# Reading the interface of a DUF1292 minibinder

The surface this binder covers is a stretch of beta sheet, bordered by acidic loops and a helix, on the DUF1292 domain-containing protein of Negativicoccus succinicivorans. The 65-residue minibinder meets it mainly with its first and third helices.

Target sequence: MNDTEVKERLAELGVVETEAEDEVLLVQDFADGRYAVITDSEGRAPETFAEELYWTLYADDGEFLWTVTIQDGAALADLLAAGAGDEDLITRMSDLRAKNTEEFLNRQ

Starting binder: MSRSESLEFGRLIIKVIKEAKEGKIDKEEALKVAKLLKERKKDNNPYIDYILEIVEAEIKKYEQQ

Folding the sequences together gives this model.
């Protein structure tokens, strides 16, 4: 899946390019006011989806909640597509975060 | 807080995670990040606690040299 196909798929799944002052962000809003921002490893809009991405969840007041590392844009799109509503999706992302944390702590 | 301020904190956390995976967190960076995490820790966020543990482990490595 190339970058254009990933971007199109993410847009169909509710990821919106949002203007914020002097940059564009990839944002996913949830019904309860929480939102996720999808970034590269610099915390900015990805220039490619073929690299590791960060999905970062914020509370409705902007408080940082947690972040999860995603292998690439295709994997992200698959995760978003698998979610059956907001809470199921956020739970799936939280489960991935917990798995990634476990693997990091065990890396020796 | 503004979306911009939230993004700046998120960027710090993302940087810490990337650097931890690469083994590149130096002592001065670890001390600064630990201070900021403690200042931002107002709701007992378990994920912030986890990041703080990573950062404090790096500080201990330098103290044991």
């Amino acid at each position: 899946m190339n970058d254009t196909e990933v971007k199109e798929r993410l847009a169909e799944l509710g990821v919106v390019e949002t203007e914020a002052e002097d940059e564009v962000l990839l944002v996913q809003d949830f019904a309860d006011g929480r939102y996720a921002v999808i970034t590269d490893s610099e915390g900015r809009a990805p220039e490619t989806f073929a690299e590791e991405l960060y999905w970062t969840l914020y509370a409705d007041d902007g408080e940082f909640l947690w972040t999860v590392t995603i292998q690439d844009g295709a994997a992200l799109a698959d995760l978003l597509a698998a979610g059956a509503g907001d809470e199921d999706l956020i739970t799936r992302m939280s489960d991935l975060r917990a798995k990634n944390t476990e693997e990091f702590l065990n890396r020796q | 807080m503004s979306r911009s301020e939230s993004l700046e904190f998120g960027r710090l956390i993302i940087k810490v995670i990337k650097e931890a995976k690469e083994g590149k967190i130096d002592k001065e960076e670890a001390l600064k990040v630990a201070k900021l995490l403690k200042e931002r820790k107002k709701d007992n966020n378990p994920y912030i606690d986890y990041i703080l543990e990573i950062v404090e482990a790096e500080i201990k490595k330098y103290e044991q040299q």

All structures and outcomes here are computed, not measured, and real binding may differ. Each step edits the baseline, meaning the best binder so far.

## The first helix and the sheet

Q: Shortening first-helix isoleucine 13 to valine leaves predicted binding about equal. True or false?

A: False; predicted binding is worse. Both side chains touch target Phe64, but valine, one carbon smaller, probably fits less snugly.

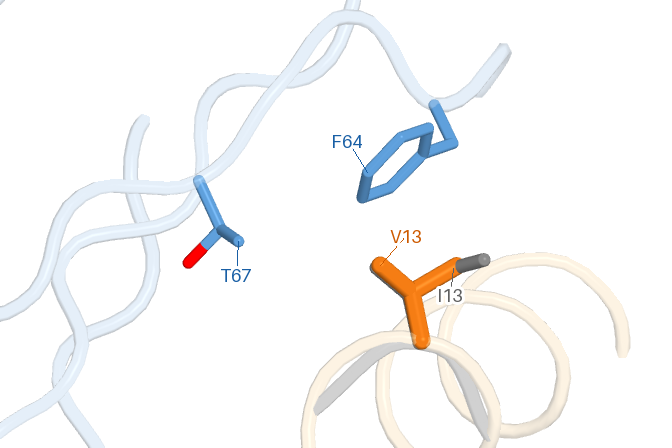
Isoleucine 13 to valine beside target Phe64 and Thr67, with the old side chain gray, the new orange and target residues blue. In every panel, a dashed line is a polar contact in that particular model; some don't hold up in repeat predictions, and the text doesn't count them.

Q: Do arginine 3 to tryptophan, serine 6 to valine and isoleucine 54 to phenylalanine compromise binding?

A: Yes, modelled binding suffers. Binder Trp3 spreads across the sheet, but position 6 loses its hydrogen bond to the target's Gly62 backbone, and third-helix position 54 leaves target Phe104. Either loss could contribute.

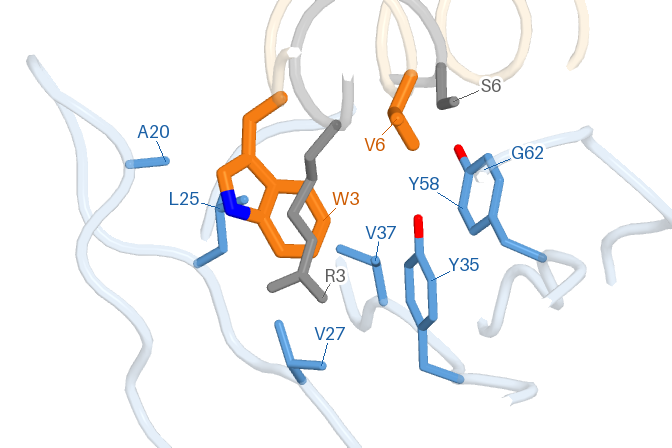
Arginine 3 to tryptophan and serine 6 to valine near target Leu25, Tyr35 and Gly62.

Q: How does glycine 10 to methionine, midway along the first helix, alter the interaction?

A: The computed interaction is diminished. Glycine only grazes target Tyr58 and Phe64, whereas methionine presses against Val37, Thr56, Tyr58 and their neighbours. Binder Ile48 loses target Phe64, suggesting that the bulk disturbs the fit.

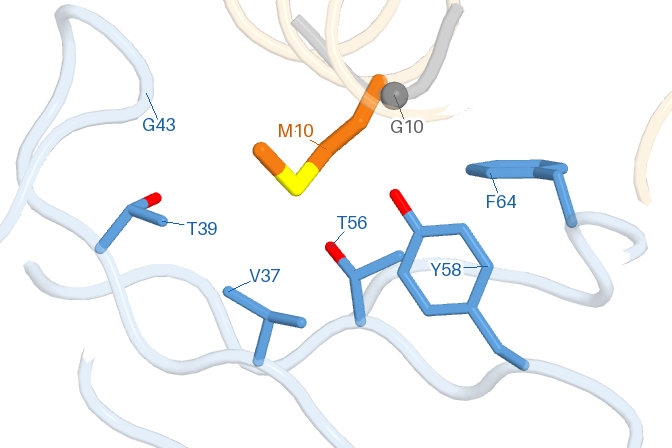
Glycine 10 to methionine among target Val37, Thr56 and Tyr58.

## Around the third helix

Q: Would glutamate 56 to aspartate strengthen the grip?

A: No, predicted binding stays roughly where it was. Neither acid at this third-helix position keeps contact with the target, and the baseline stands.

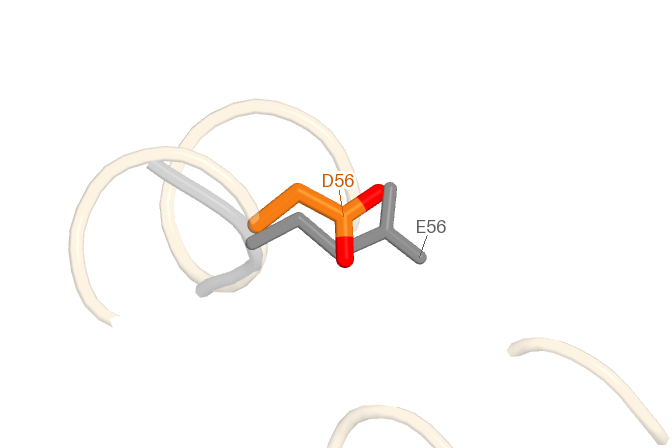
Glutamate 56 to aspartate, with no target residue close enough to draw.

Q: Isoleucine 13 to phenylalanine, isoleucine 17 to tyrosine and alanine 20 to serine together match the baseline. True or false?

A: False; expected binding is far worse. Along the first helix, Phe13 adds target Thr67, Tyr17 mostly loses target Tyr54, and Ser20 keeps target Phe104. Binder Tyr47 loses Thr67, so the new rings may crowd the interface.

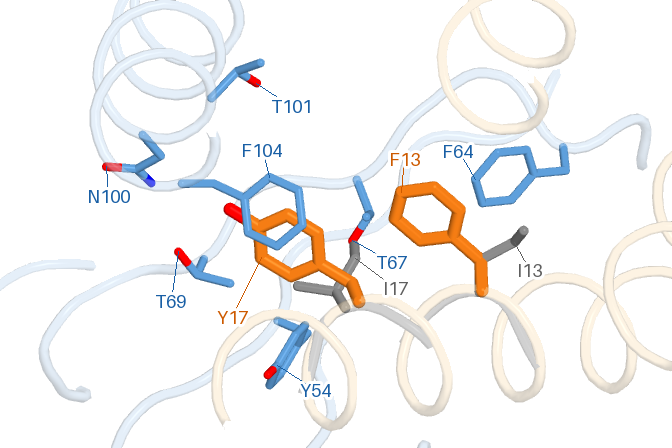
Isoleucine 13 to phenylalanine and isoleucine 17 to tyrosine near target Tyr54, Phe64 and Thr67.

Q: Is binding compromised by arginine 11 to asparagine, arginine 40 to lysine and tyrosine 47 to isoleucine?

A: Yes, severely, in the prediction. Binder position 11 loses its salt bridge to target Glu23, and position 40 its faint contact with Glu63. Third-helix position 47 trades target Phe64, Trp66, Thr67 and Arg97 for Thr101 and Phe104. These effects cannot be separated.

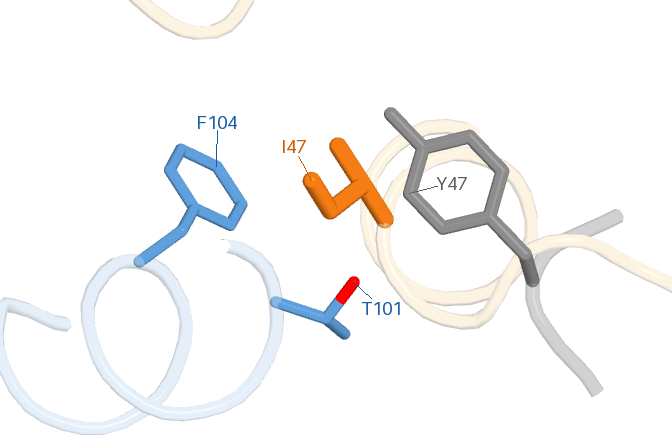
Tyrosine 47 to isoleucine near target Thr101 and Phe104, with the old binder laid onto the new pose.

Q: What does tyrosine 50 to phenylalanine do to the interaction?

A: The modelled interaction is essentially unaltered, and the edit is not kept. Both third-helix rings rest on target Thr101 and Leu105, so the hydroxyl seems dispensable.

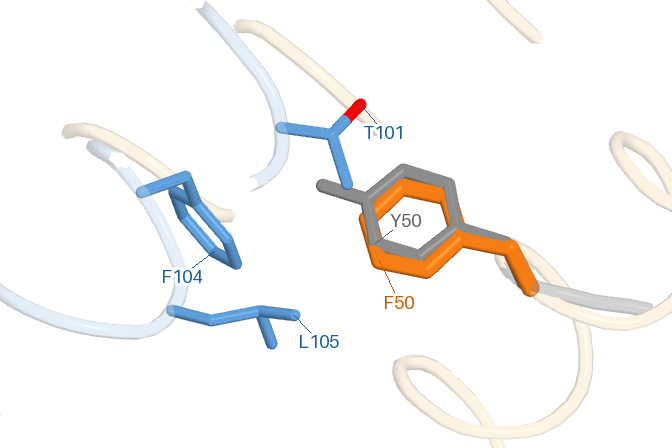
Tyrosine 50 to phenylalanine beside target Thr101, Phe104 and Leu105.

## The target's loops and nearby strands

Q: Would arginine 11 to proline, arginine 40 to leucine and isoleucine 54 to lysine tighten the grip?

A: No, the predicted grip is far weaker, with no reliable placement of the binder. Proline may disrupt the first helix where arginine paired with target Glu23, while lysine brings charge to a position that lay against target Phe104.

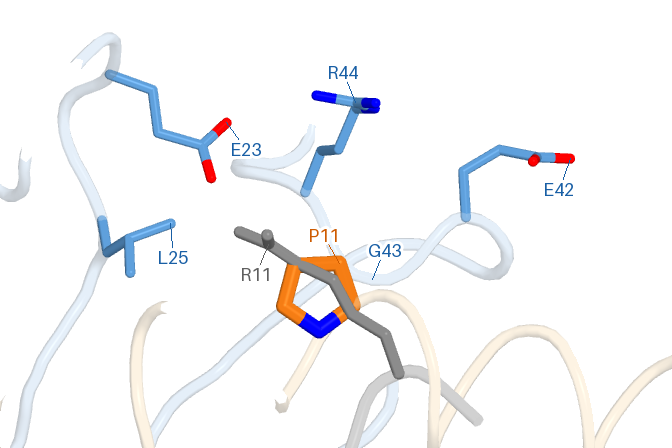
Arginine 11 to proline with target Glu23, Gly43 and Arg44.

Q: Changing first-helix phenylalanine 9 to lysine makes little difference. True or false?

A: False; computed binding is far worse, and the binder's position becomes uncertain. The original ring lies against target Phe64, a hydrophobic partner that a flexible, charged chain probably suits poorly.

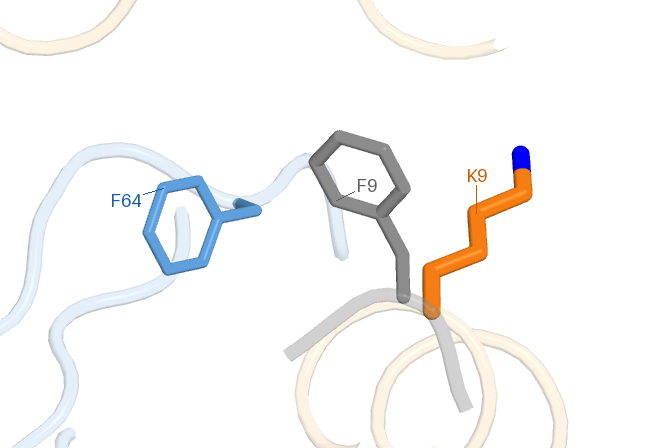
Phenylalanine 9 to lysine with target Phe64.

Q: Does isoleucine 14 to phenylalanine, also in the first helix, harm binding?

A: Yes, expected binding falls sharply. The ring keeps target Tyr54 and reaches Gly43, Thr56 and Thr67, but both it and binder Lys18 lose target Ser41. It may be too large for this spot.

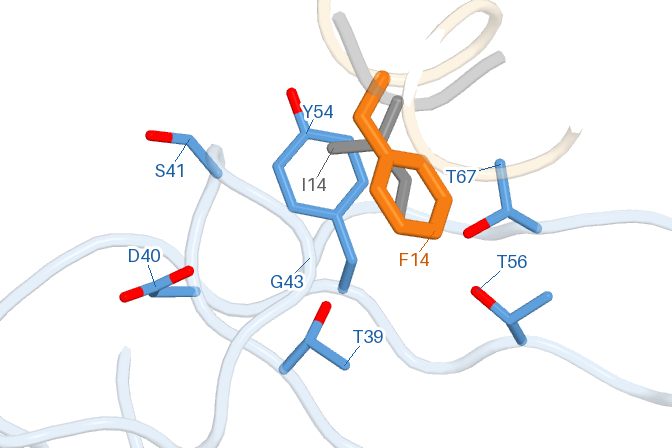
Isoleucine 14 to phenylalanine among target Ser41, Tyr54 and Thr56.

Q: How do arginine 3 to proline, leucine 7 to glutamate and lysine 21 to glutamine, spanning the first helix, affect the interaction?

A: It is predicted to be greatly diminished, with no trustworthy arrangement. Possible causes include placing charge against target Leu25 and Val37, which leucine covered, and removing lysine's salt bridge to target Glu52.

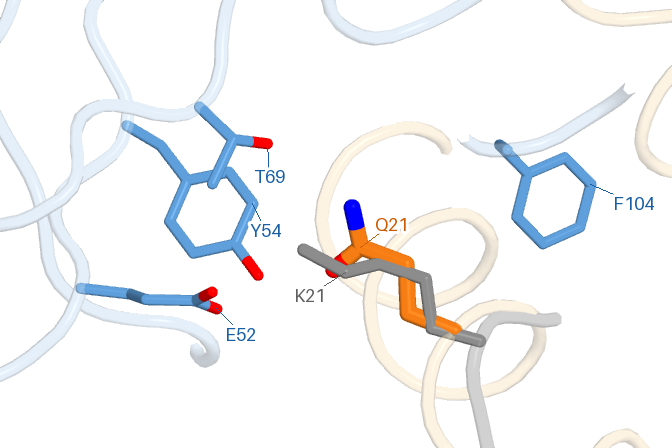
Lysine 21 to glutamine with target Glu52 and Phe104.

Q: Would arginine 40 to methionine, lysine 42 to glutamate and glutamate 58 to alanine improve the hold?

A: No, the modelled hold weakens. Of these, only second-helix Arg40 even brushes the target, at Glu63, and no replacement makes lasting contact. Binder loop residue Asn45 loses its hydrogen bond to the target's Leu65 backbone, so the effect may be indirect.

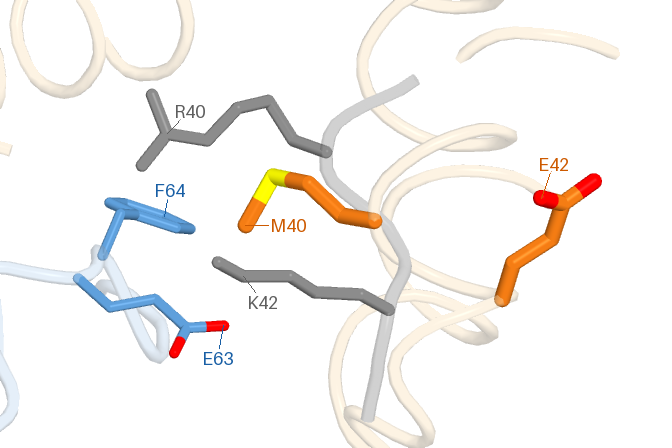
Arginine 40 to methionine and lysine 42 to glutamate near target Glu63 and Phe64, with the old binder overlaid on the new pose.

Q: Leucine 7 to glutamate, alanine 20 to glutamine and asparagine 45 to aspartate leave predicted binding level. True or false?

A: False; it is predicted to be far worse, with no dependable docking. The original residues meet target Leu25 and Val37, Phe104, and the Phe64 and Leu65 backbone, respectively. Added acids plausibly suit neither the hydrophobic patch nor the acidic surroundings.

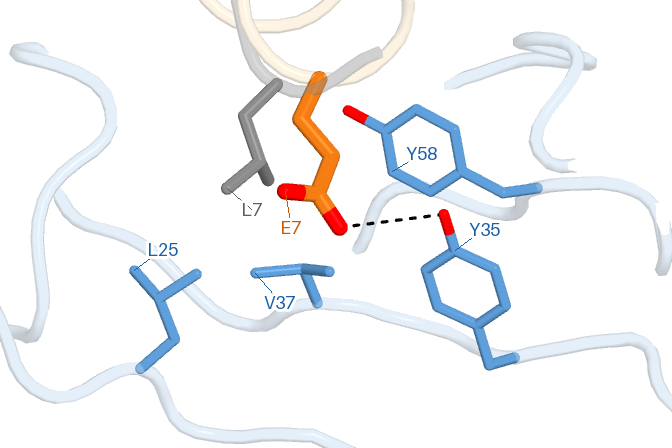
Leucine 7 to glutamate with target Leu25 and Val37.

## Across the sheet to the target's helix

Q: Do methionine 1 to asparagine, serine 6 to isoleucine and isoleucine 17 to tryptophan compromise binding?

A: Yes, computed binding declines. The binder's tip loses a faint contact, position 6 loses target Tyr58 and the Gly62 hydrogen bond, and position 17 moves from target Tyr54 to Thr101 and Phe104. No single cause is isolated.

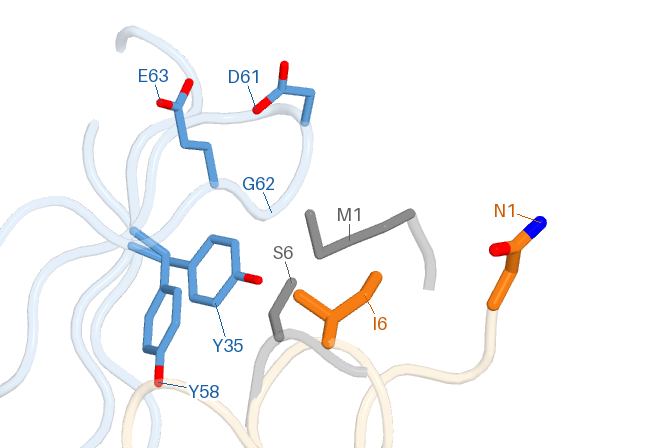
Serine 6 to isoleucine and methionine 1 to asparagine near target Tyr58, Asp61 and Gly62.

Q: How does first-helix leucine 7 to isoleucine alter the interaction?

A: The predicted interaction is enhanced, and this becomes the baseline. Both isomers cover target Leu25 and Val37, while binder Arg3 gains a salt bridge to target Asp29. The different branching may seat this end of the helix better.

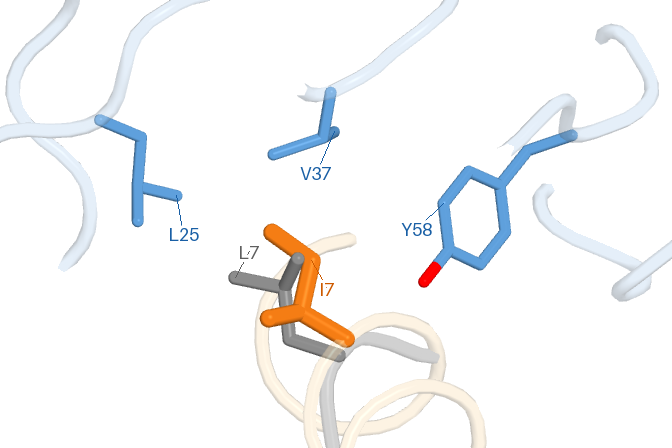
Leucine 7 to isoleucine beside target Leu25, Val37 and Tyr58.

Q: Would leucine 36 to isoleucine, aspartate 43 to lysine and tyrosine 50 to phenylalanine strengthen the grip?

A: Yes, modelled binding strengthens, and all three join the baseline. Binder Phe50 adds target Phe104 to Thr101 and Leu105, although that edit alone was neutral earlier. Second-helix position 36 and loop position 43 make no stable contact before or after. Lysine may suit the acidic target, but the contacts leave the credit unsettled.

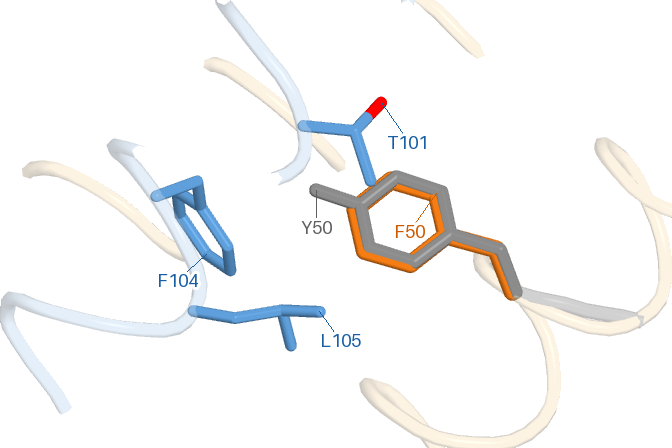
Tyrosine 50 to phenylalanine with target Thr101, Phe104 and Leu105.

Q: Serine 2 to asparagine, serine 6 to glycine and isoleucine 17 to methionine match this baseline. True or false?

A: True; expected binding is about equal, and the baseline stays. Binder Asn2 now grazes the target, Gly6 loses the hydrogen bond to target Gly62, and Met17 swaps target Tyr54 for Phe104. New hydrogen bonds elsewhere, to target Glu21 and Ser41, may compensate.

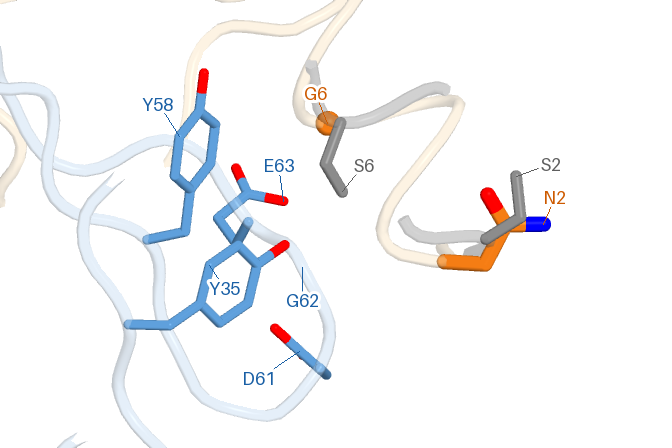
Serine 6 to glycine and serine 2 to asparagine near target Tyr58, Asp61 and Gly62.

Q: Do the first-helix edits isoleucine 14 to valine, isoleucine 17 to lysine and lysine 21 to glutamate impair binding?

A: No, predicted binding is about intact, though they are not kept. Binder Val14 retains target Ser41 and Tyr54, and Lys17 exchanges Tyr54 packing for a hydrogen bond to target Thr69. Binder Glu21 faces like-charged target Glu52, perhaps offset by binder Lys18 switching its salt bridge there from Glu42.

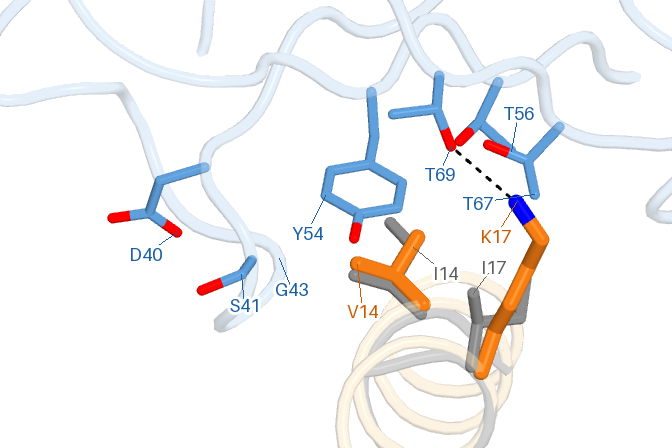
Isoleucine 14 to valine and isoleucine 17 to lysine near target Ser41, Tyr54 and Thr69.

## What this target wants

The best design carries leucine 7 to isoleucine, leucine 36 to isoleucine, aspartate 43 to lysine and tyrosine 50 to phenylalanine. It is predicted to bind far better than the start, with a confidently modelled interface.

Final binder: MSRSESIEFGRLIIKVIKEAKEGKIDKEEALKVAKILKERKKKNNPYIDFILEIVEAEIKKYEQQ

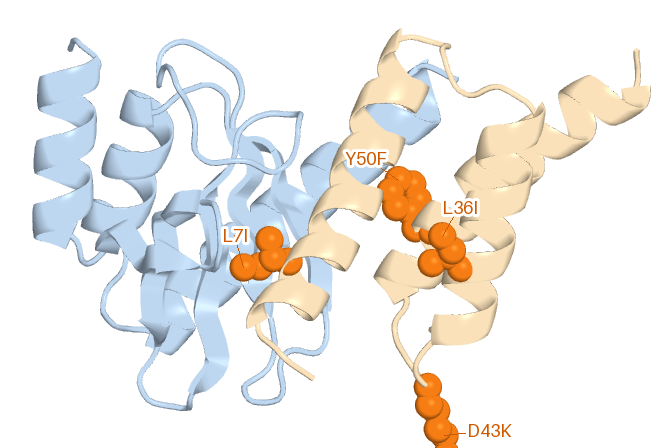
The final complex, with the target pale blue, the binder pale orange and changed side chains as orange spheres.

The predictions favor closely fitted hydrophobic side chains: binder Ile7 on target Leu25 and Val37, binder Phe9, Ile13, Tyr47 and Ile48 around target Phe64, and binder Phe50 and Ile54 on the target's helix. They prefer glycine to methionine at position 10, and a modest aliphatic residue at 14.

Around this core, the favored design pairs binder Arg3, Arg11, Lys18 and Lys21 with target acids, while binder Ser6 and Asn45 hydrogen-bond to the target's backbone. Positions 6, 17 and 21 tolerate change in some combinations. The predictions argue against charge at 9 and bulk at 10 or 14 and, less certainly because those edits come in groups, against an acid at 7, large rings at 17 and proline in the first helix.